Scientist: The surface this binder covers is mostly helical, with a hydrophobic patch, a polar stretch and an acidic loop. It belongs to a DUF2383 domain-containing protein from Eubacteriales, and the design is a minibinder of 65 residues.

The target sequence is: MNEDSIRLLKEVNSGCKNATDSFGQVMEFVRDEKLKNLIDEYNKKHVKIGDECHQMLNDYGKDEKDPPTVAKAMMWFTTEVKMLMDDDDSHIAKLLADGCNMGMQSLNKYMNEFEKAGQEEVNLASRLVDIESELYDKLMPYM

The starting binder is: MKKISAKDLFELFKFMNKAIDSLNGDGSVELLEYRYKEARENIDNEDAKKVLEDMYEFALEEIKQ

Folding the sequences together gives this model.
Amino acid sequence: MNEDSIRLLKEVNSGCKNATDSFGQVMEFVRDEKLKNLIDEYNKKHVKIGDECHQMLNDYGKDEKDPPTVAKAMMWFTTEVKMLMDDDDSHIAKLLADGCNMGMQSLNKYMNEFEKAGQEEVNLASRLVDIESELYDKLMPYM
Amino acid sequence: MKKISAKDLFELFKFMNKAIDSLNGDGSVELLEYRYKEARENIDNEDAKKVLEDMYEFALEEIKQ
């Protein structure tokens, strides 16, 4: 797998992790059940893309070096981020929609930059762009 | 209004994941500092900047142990 393919996959994976972190963080603040279901549906889609990135990168072994320290840090970091959240569904919808736009722009920028990336890697990035576009549209009624 | 933006949240989670990489031994104190300064320049919300600083200081303390 060439260097541009690796770089593109790492950026796709980073986008998926950022999205699933965001979905997990906002879920407890969402009041509307339909919005909760929408977020859950798209979280699963991002997890699937992220898993495909890991399969193509073949990097599953790195996650086991120091699980107790990582778990402690994750709990501490996410607790700090919760202090920034509010239970305003309209604000949450705007936050996620803006994230979709940022994600689409970043993914297209990377696909343009990593010109030699293989077709499989480009297809995966394109699928994530489509997922972001779909979620963006479905968030509009909650704005 | 001091509501967090998508850009602020993106930068916080991006740094959080880089800090986790450093705790797993995939980075250095110098790289962590570089990433902290980069994220700080991209965050506009002052409360989010405080959270970023707290993440950075926590990560530094854990690495030094």

How do they meet?

Colleague: The binder uses its opening loop and its first and third helices, both of which rest against target Phe77. The structures and outcomes here are all computed, so each verdict reflects a prediction and not a laboratory measurement. Every trial changes the best design so far, which we call the reference.

Scientist: What does S5T do in the binder's opening loop?

Colleague: It comes out ahead in the prediction and becomes the reference. Serine and threonine both just graze target Leu95, so their contacts don't explain the gain.

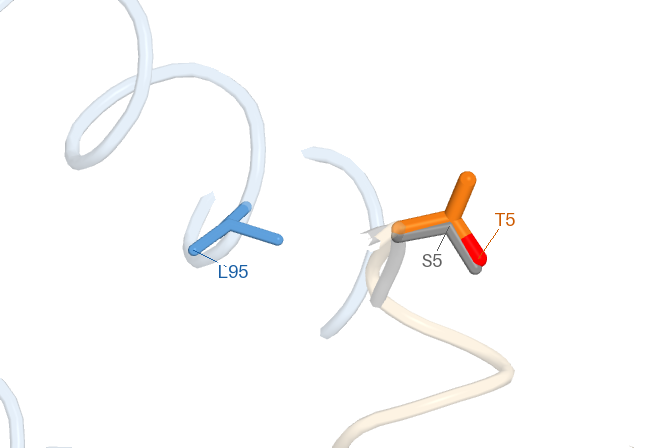
S5T beside target Leu95, with the old side chain in gray, the new one in orange and target residues in blue. The close-ups each come from a single predicted structure, whose polar contacts are dashed; some don't hold up in repeat predictions, and the text doesn't count them.

Scientist: And I4L, next door?

Colleague: Predicted binding is much weaker. Binder Ile4 lies against target Leu84, Met85 and Leu95. Leucine keeps Leu84 and the backbone hydrogen bond to target His91, but loses the other two. Binder Phe10 also loses its hydrogen bond to target Asn18. Moving the side chain's branch point seems to loosen the fit in this reference.

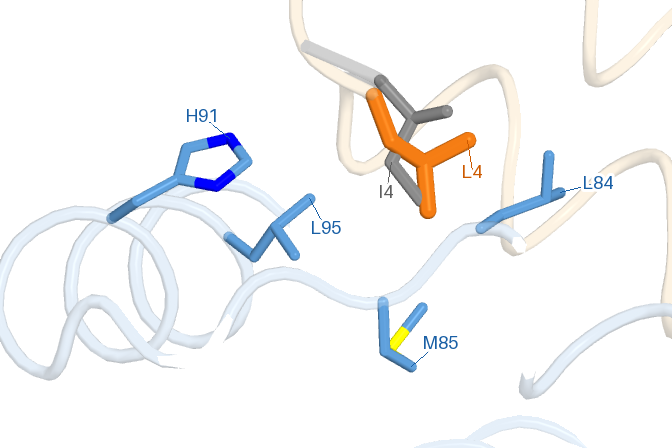
I4L with target Leu84, Met85, His91 and Leu95.

Scientist: What about T5V?

Colleague: It is expected to hurt badly, so threonine stays. Valine still grazes target Leu95, but binder Ile4 loses target Met85, and binder Asn24 loses target Glu64 and Lys65. Valine resembles threonine in shape but lacks the hydroxyl that serine also has, so that group may matter to the loop.

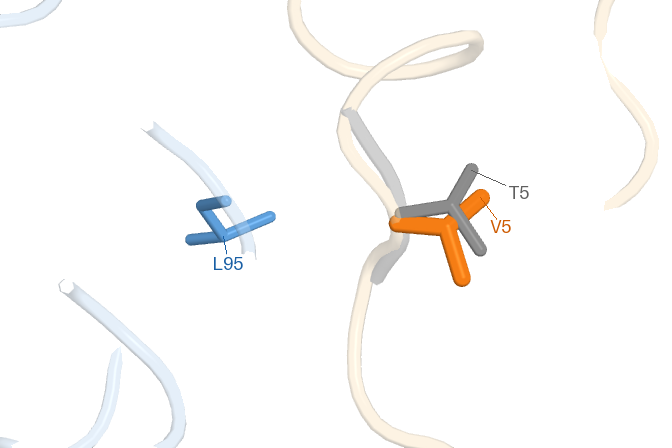
T5V beside target Leu95.

Scientist: How does F10Q fare in the first helix?

Colleague: It comes out behind. Like phenylalanine, glutamine touches target Asn18 and Met102 and makes the backbone hydrogen bond to Asn18, though binder Met16 loses target Met74. A polar amide is probably a poorer partner for methionine than an aromatic ring is.

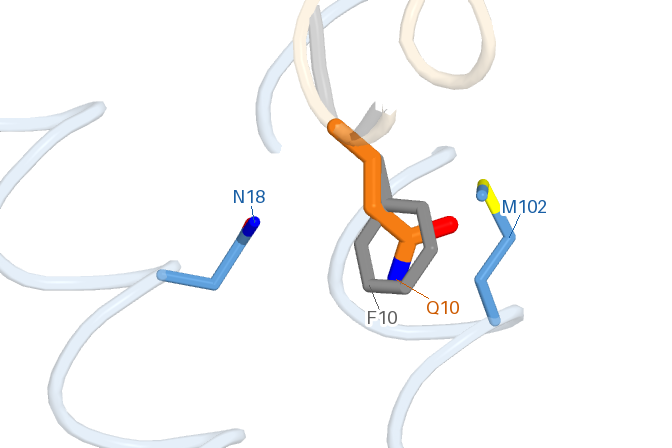
F10Q with target Asn18 and Met102.

Scientist: Further along that helix, what happens with M16Y?

Colleague: It is predicted to be very damaging. Both residues contact target Met74 and Phe77, but with tyrosine, binder Ile4 loses target Met85 and binder Asn24 loses its partners. A rigid ring may fit less easily than flexible methionine, disturbing distant contacts.

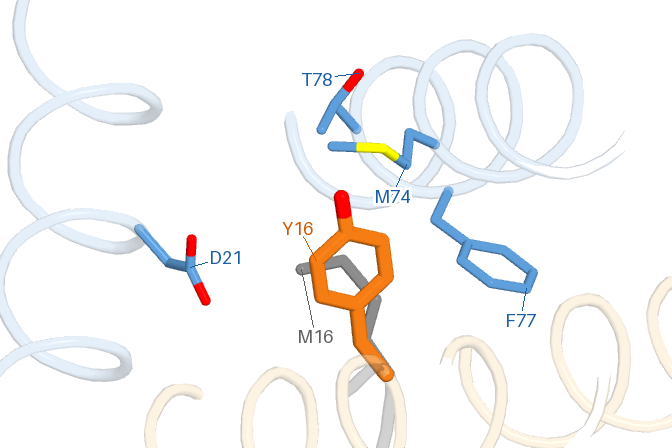
M16Y among target Asp21, Met74, Phe77 and Thr78.

Scientist: And F13K, a turn earlier?

Colleague: That falls far behind in the prediction. Binder Phe13 covers target Asp21, Ser22 and Gln25. Lysine hydrogen bonds to Gln25 but leaves the other two for target Asn18, which binder Phe10 no longer contacts. The long side chain may be displacing a useful neighbor.

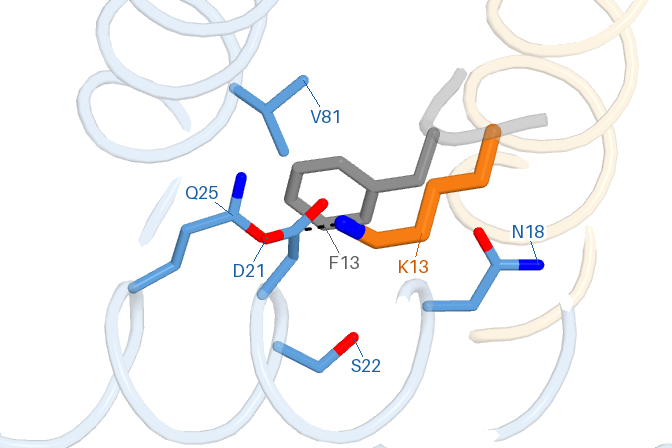
F13K with target Asn18, Asp21, Ser22, Gln25 and Val81.

Scientist: What does M55Y do in the third helix?

Colleague: It makes predicted binding far weaker. Binder Met55 touches target Phe77, and tyrosine adds target Ala73 and Trp76. However, Phe77 loses binder Ala19 and Ile20 and meets binder Leu12 and Phe13 instead. The extra bulk appears to rearrange the central packing at a net cost.

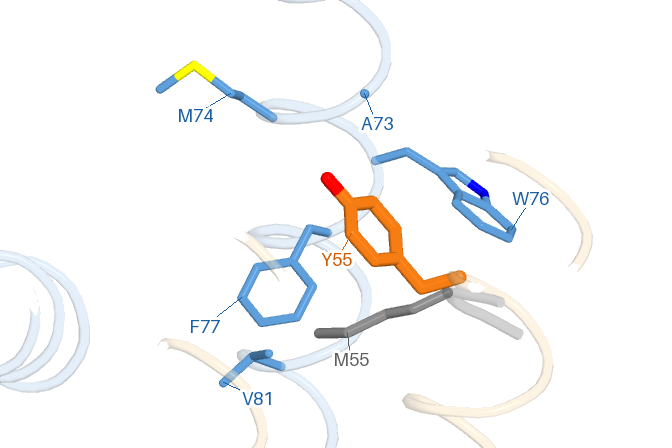
M55Y with target Ala73, Met74, Trp76, Phe77 and Val81.

Scientist: And E62Y, near that helix's end?

Colleague: It is expected to hurt considerably. Binder Glu62 forms a salt bridge with target Lys72, whereas tyrosine leans on target Thr69. Binder Met16 also loses target Met74, and binder Ile20 loses target Phe77. This trial alone can't separate the lost charge from the disturbed packing.

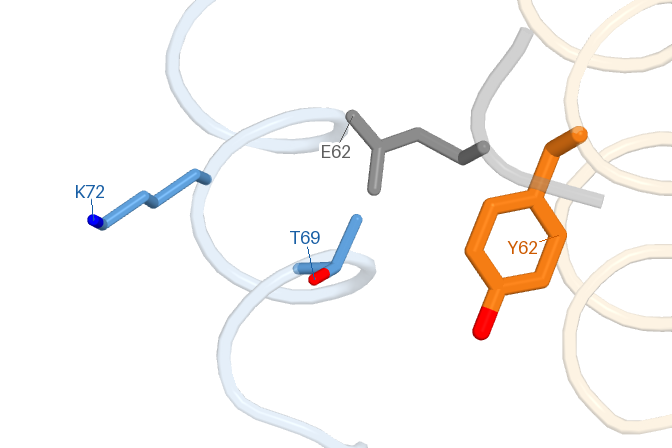
E62Y with target Thr69 and Lys72.

Scientist: How about A6R, where the first helix begins?

Colleague: It is predicted to be severely damaging. Binder Ala6 sits against target Leu95 and Asp98. The arginine variant can't be placed reliably on the target, so its contacts are unknown. Arginine could in principle pair with aspartate, but there may be too little room.

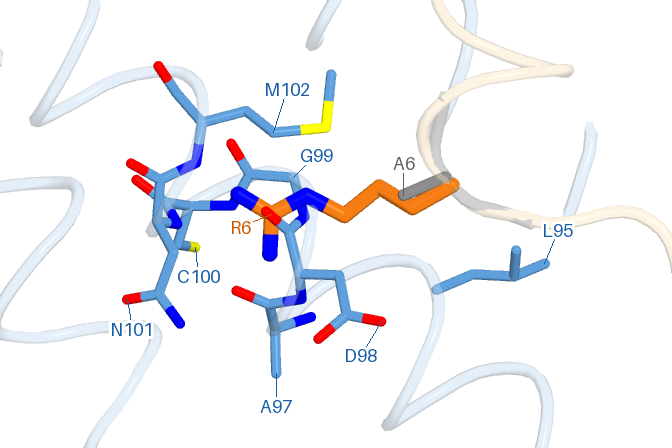
A6R laid onto the earlier design's pose, with nearby target residues including Leu95, Asp98, Gly99 and Met102.

Scientist: What comes of F13N?

Colleague: Predicted binding is stronger, and this change joins S5T in the reference. Asparagine stays against target Asp21 and hydrogen bonds to target Ser22 and Gln25, where phenylalanine only packed. A short amide seems to match this polar stretch better than a ring or a long lysine. Binder Leu9 also gains target Ser22 and Met85, and binder Met16 gains Asp21. Binder Asn24 loses target Glu64 and Lys65 here too, so that loss alone is a poor explanation for earlier setbacks.

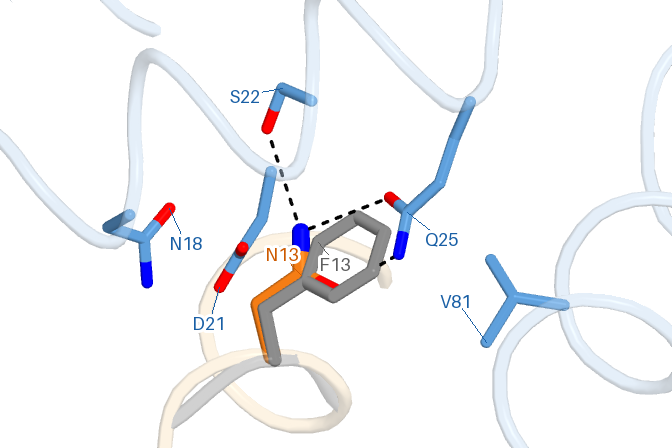
F13N with target Asn18, Asp21, Ser22, Gln25 and Val81.

Scientist: On that reference, what does E62A do?

Colleague: It is predicted to be tolerated, with no real gain, so glutamate stays. Alanine makes no stable contact, and target Lys72 loses both the salt bridge and its contact with binder Phe58. The bridge looks dispensable here, which suggests that tyrosine's trouble is bulk, although the two trials use different references.

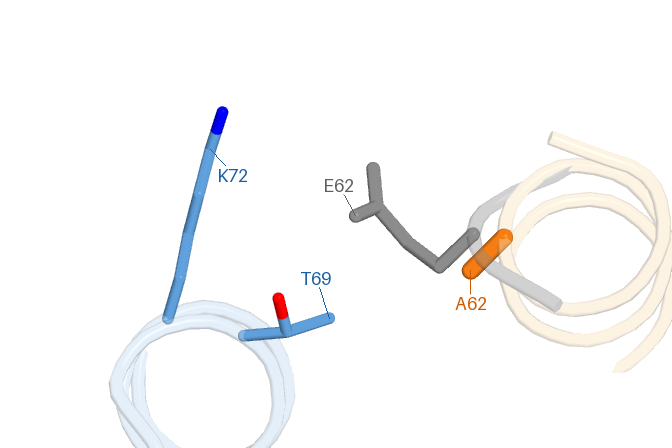
E62A with target Thr69 and Lys72.

Scientist: And I4L, now that the binder has Asn13?

Colleague: It comes out about level in the prediction, and isoleucine is retained. Leucine again loses target Leu95, but now holds target Met85 along with Leu84 and the His91 hydrogen bond. The cost of the same change can depend on the rest of the binder.

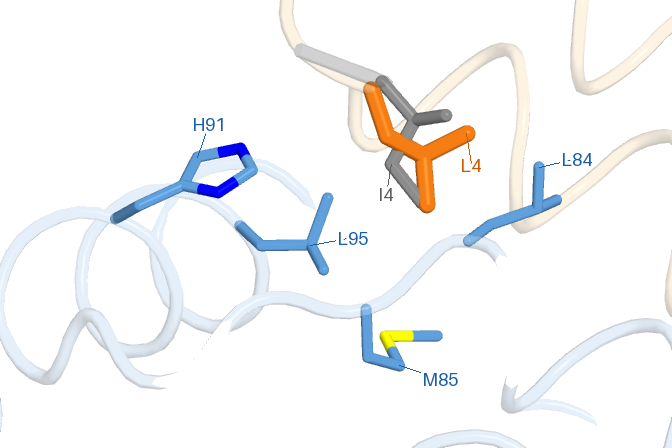
I4L in the Asn13 binder, with target Leu84, Met85, His91 and Leu95.

Scientist: What about L9E in the first helix?

Colleague: It is expected to hurt greatly. Binder Leu9 nestles against target Ser22 and Met85, while the variant has no dependable placement from which to read contacts. Burying a charge where leucine packs is a plausible cause.

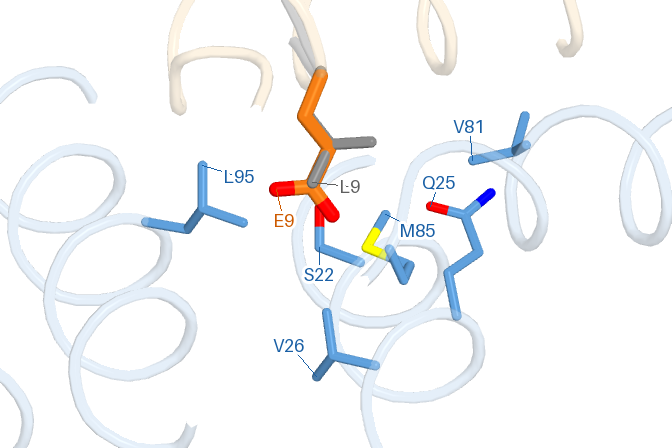
L9E laid onto the earlier design's pose, with target Ser22, Gln25, Val26, Val81, Met85 and Leu95.

Scientist: How does A48R do in the third helix?

Colleague: Predicted binding is weaker. Alanine and arginine both only brush target Leu84. Elsewhere, binder Asp26 gains a salt bridge with target Lys62, and binder Ala6 loses target Leu95. The local contacts offer no clear reason.

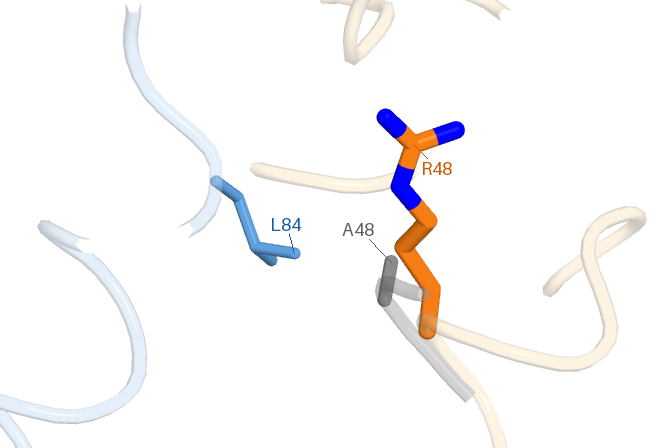
A48R beside target Leu84.

Scientist: What happens with F10L?

Colleague: It comes out far behind in the prediction. Leucine leaves target Asn18 and Met102 for target Ser22, Gln25, Val26 and Leu95, and the binder shifts. Its Asn13 and Met16 lose their packing against target Asp21. Taken with F10Q, this suggests the aromatic ring helps position the helix, and hydrophobicity alone isn't enough.

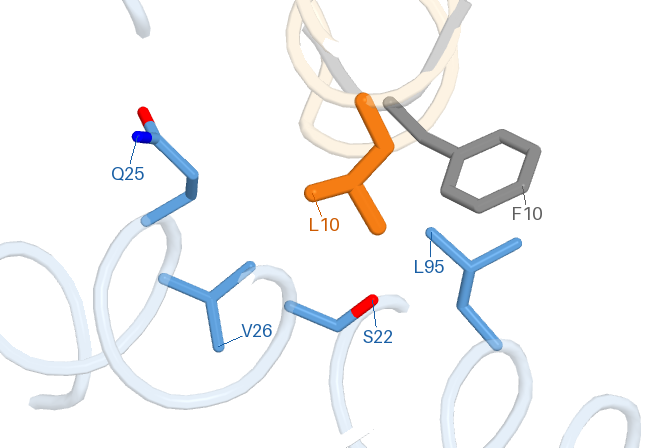
F10L with the old binder laid onto the new pose, showing target Ser22, Gln25, Val26 and Leu95.

Scientist: And N24T, at the far end of the first helix?

Colleague: Predicted binding is essentially unchanged, and the reference stands. Binder Asn24 now only skims target Pro67 and Val70, and threonine skims Val70, so little seems to be at stake.

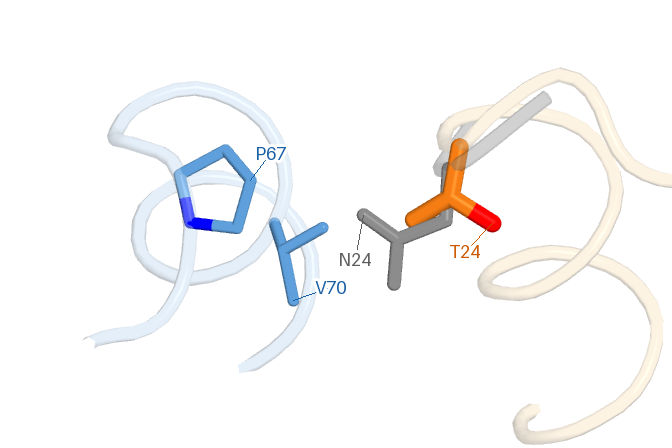
N24T with target Pro67 and Val70.

Scientist: What does M16H do?

Colleague: It is predicted to be damaging. Histidine keeps target Met74 and Phe77 but loses target Asp21, while binder Ala19, Ile20 and Phe58 all come away from Phe77. As with tyrosine, a ring seems to suit this site less well than a flexible chain.

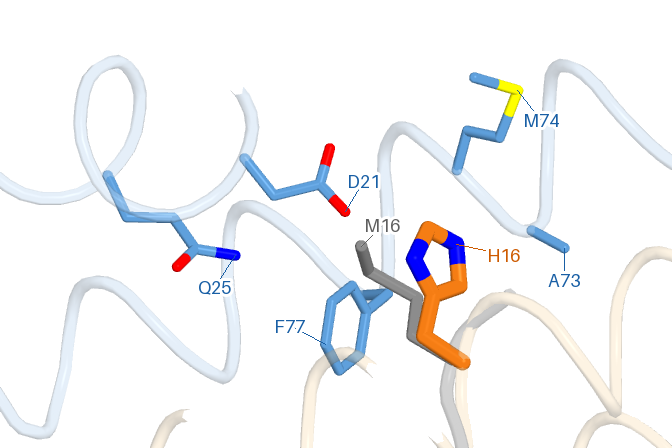
M16H among target Asp21, Gln25, Ala73, Met74 and Phe77.

Scientist: How about I20V, one turn along?

Colleague: It is predicted to be tolerated, but brings no advantage and isn't kept. The shorter valine retains target Val70 and Met74 and loses target Phe77. Other binder residues still surround that ring, which may explain the tolerance.

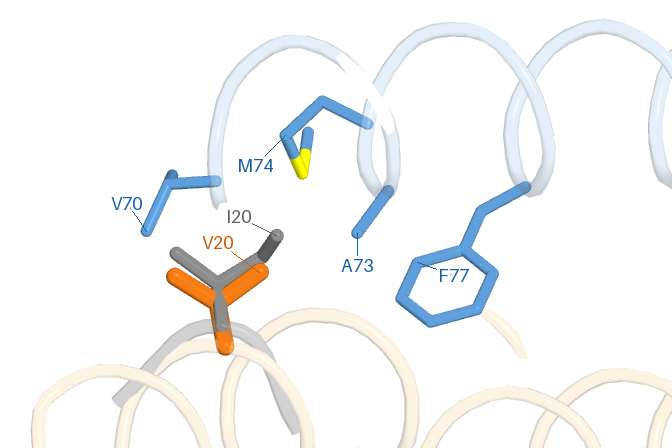
I20V with target Val70, Ala73, Met74 and Phe77.

Scientist: And L12F, in the same helix?

Colleague: Predicted binding is much weaker. Binder Leu12 hardly reaches target Leu84, whereas phenylalanine presses on target Phe77 and Val81. The binder shifts, breaking the salt bridge from its Lys3 to target Asp88 and the hydrogen bond from its Ile4 to target His91. The ring may wedge the binder out of place.

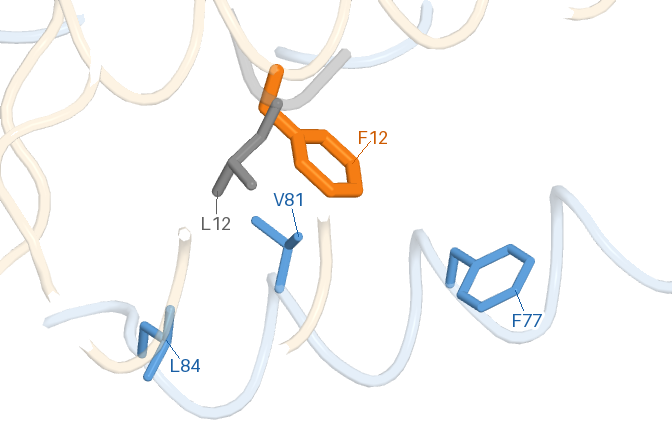
L12F with target Phe77, Val81 and Leu84.

Scientist: Which design is best overall?

Colleague: S5T+F13N, which comes out ahead of the starting binder and has a confidently predicted interface.

Its sequence is: MKKITAKDLFELNKFMNKAIDSLNGDGSVELLEYRYKEARENIDNEDAKKVLEDMYEFALEEIKQ

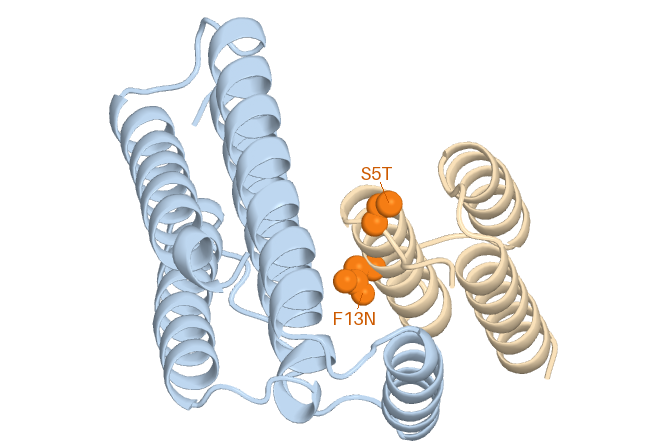
The whole final complex, with the target in pale blue, the binder in pale orange and the S5T+F13N side chains as orange spheres.

Scientist: So what does this target want from a binder?

Colleague: The predictions favor hydrophobic packing around target Phe77, supplied by binder Met16, Ala19, Ile20, Met55 and Phe58, with methionine preferred to the rings tried at 16 and 55. Against target Ser22 and Gln25, they favor a short hydrogen-bonding side chain, binder Asn13. Nearby, the binder does best with an aromatic Phe10, a nonpolar Leu9 and a small Ala6. In its loop, Thr5 is preferred, Ile4 packs on target Leu84, Met85 and Leu95, and Lys3 pairs with target Asp86 and Asp88, though no trial changes that lysine.

There is some room for smaller side chains at binder positions 20 and 62, and for threonine at 24. The predictions argue against the charged residues tried at 6, 9, 13 and 48, and against new aromatic rings at 12, 16, 55 and 62. Even when a larger side chain gains contacts of its own, it can cost the binder its fit elsewhere.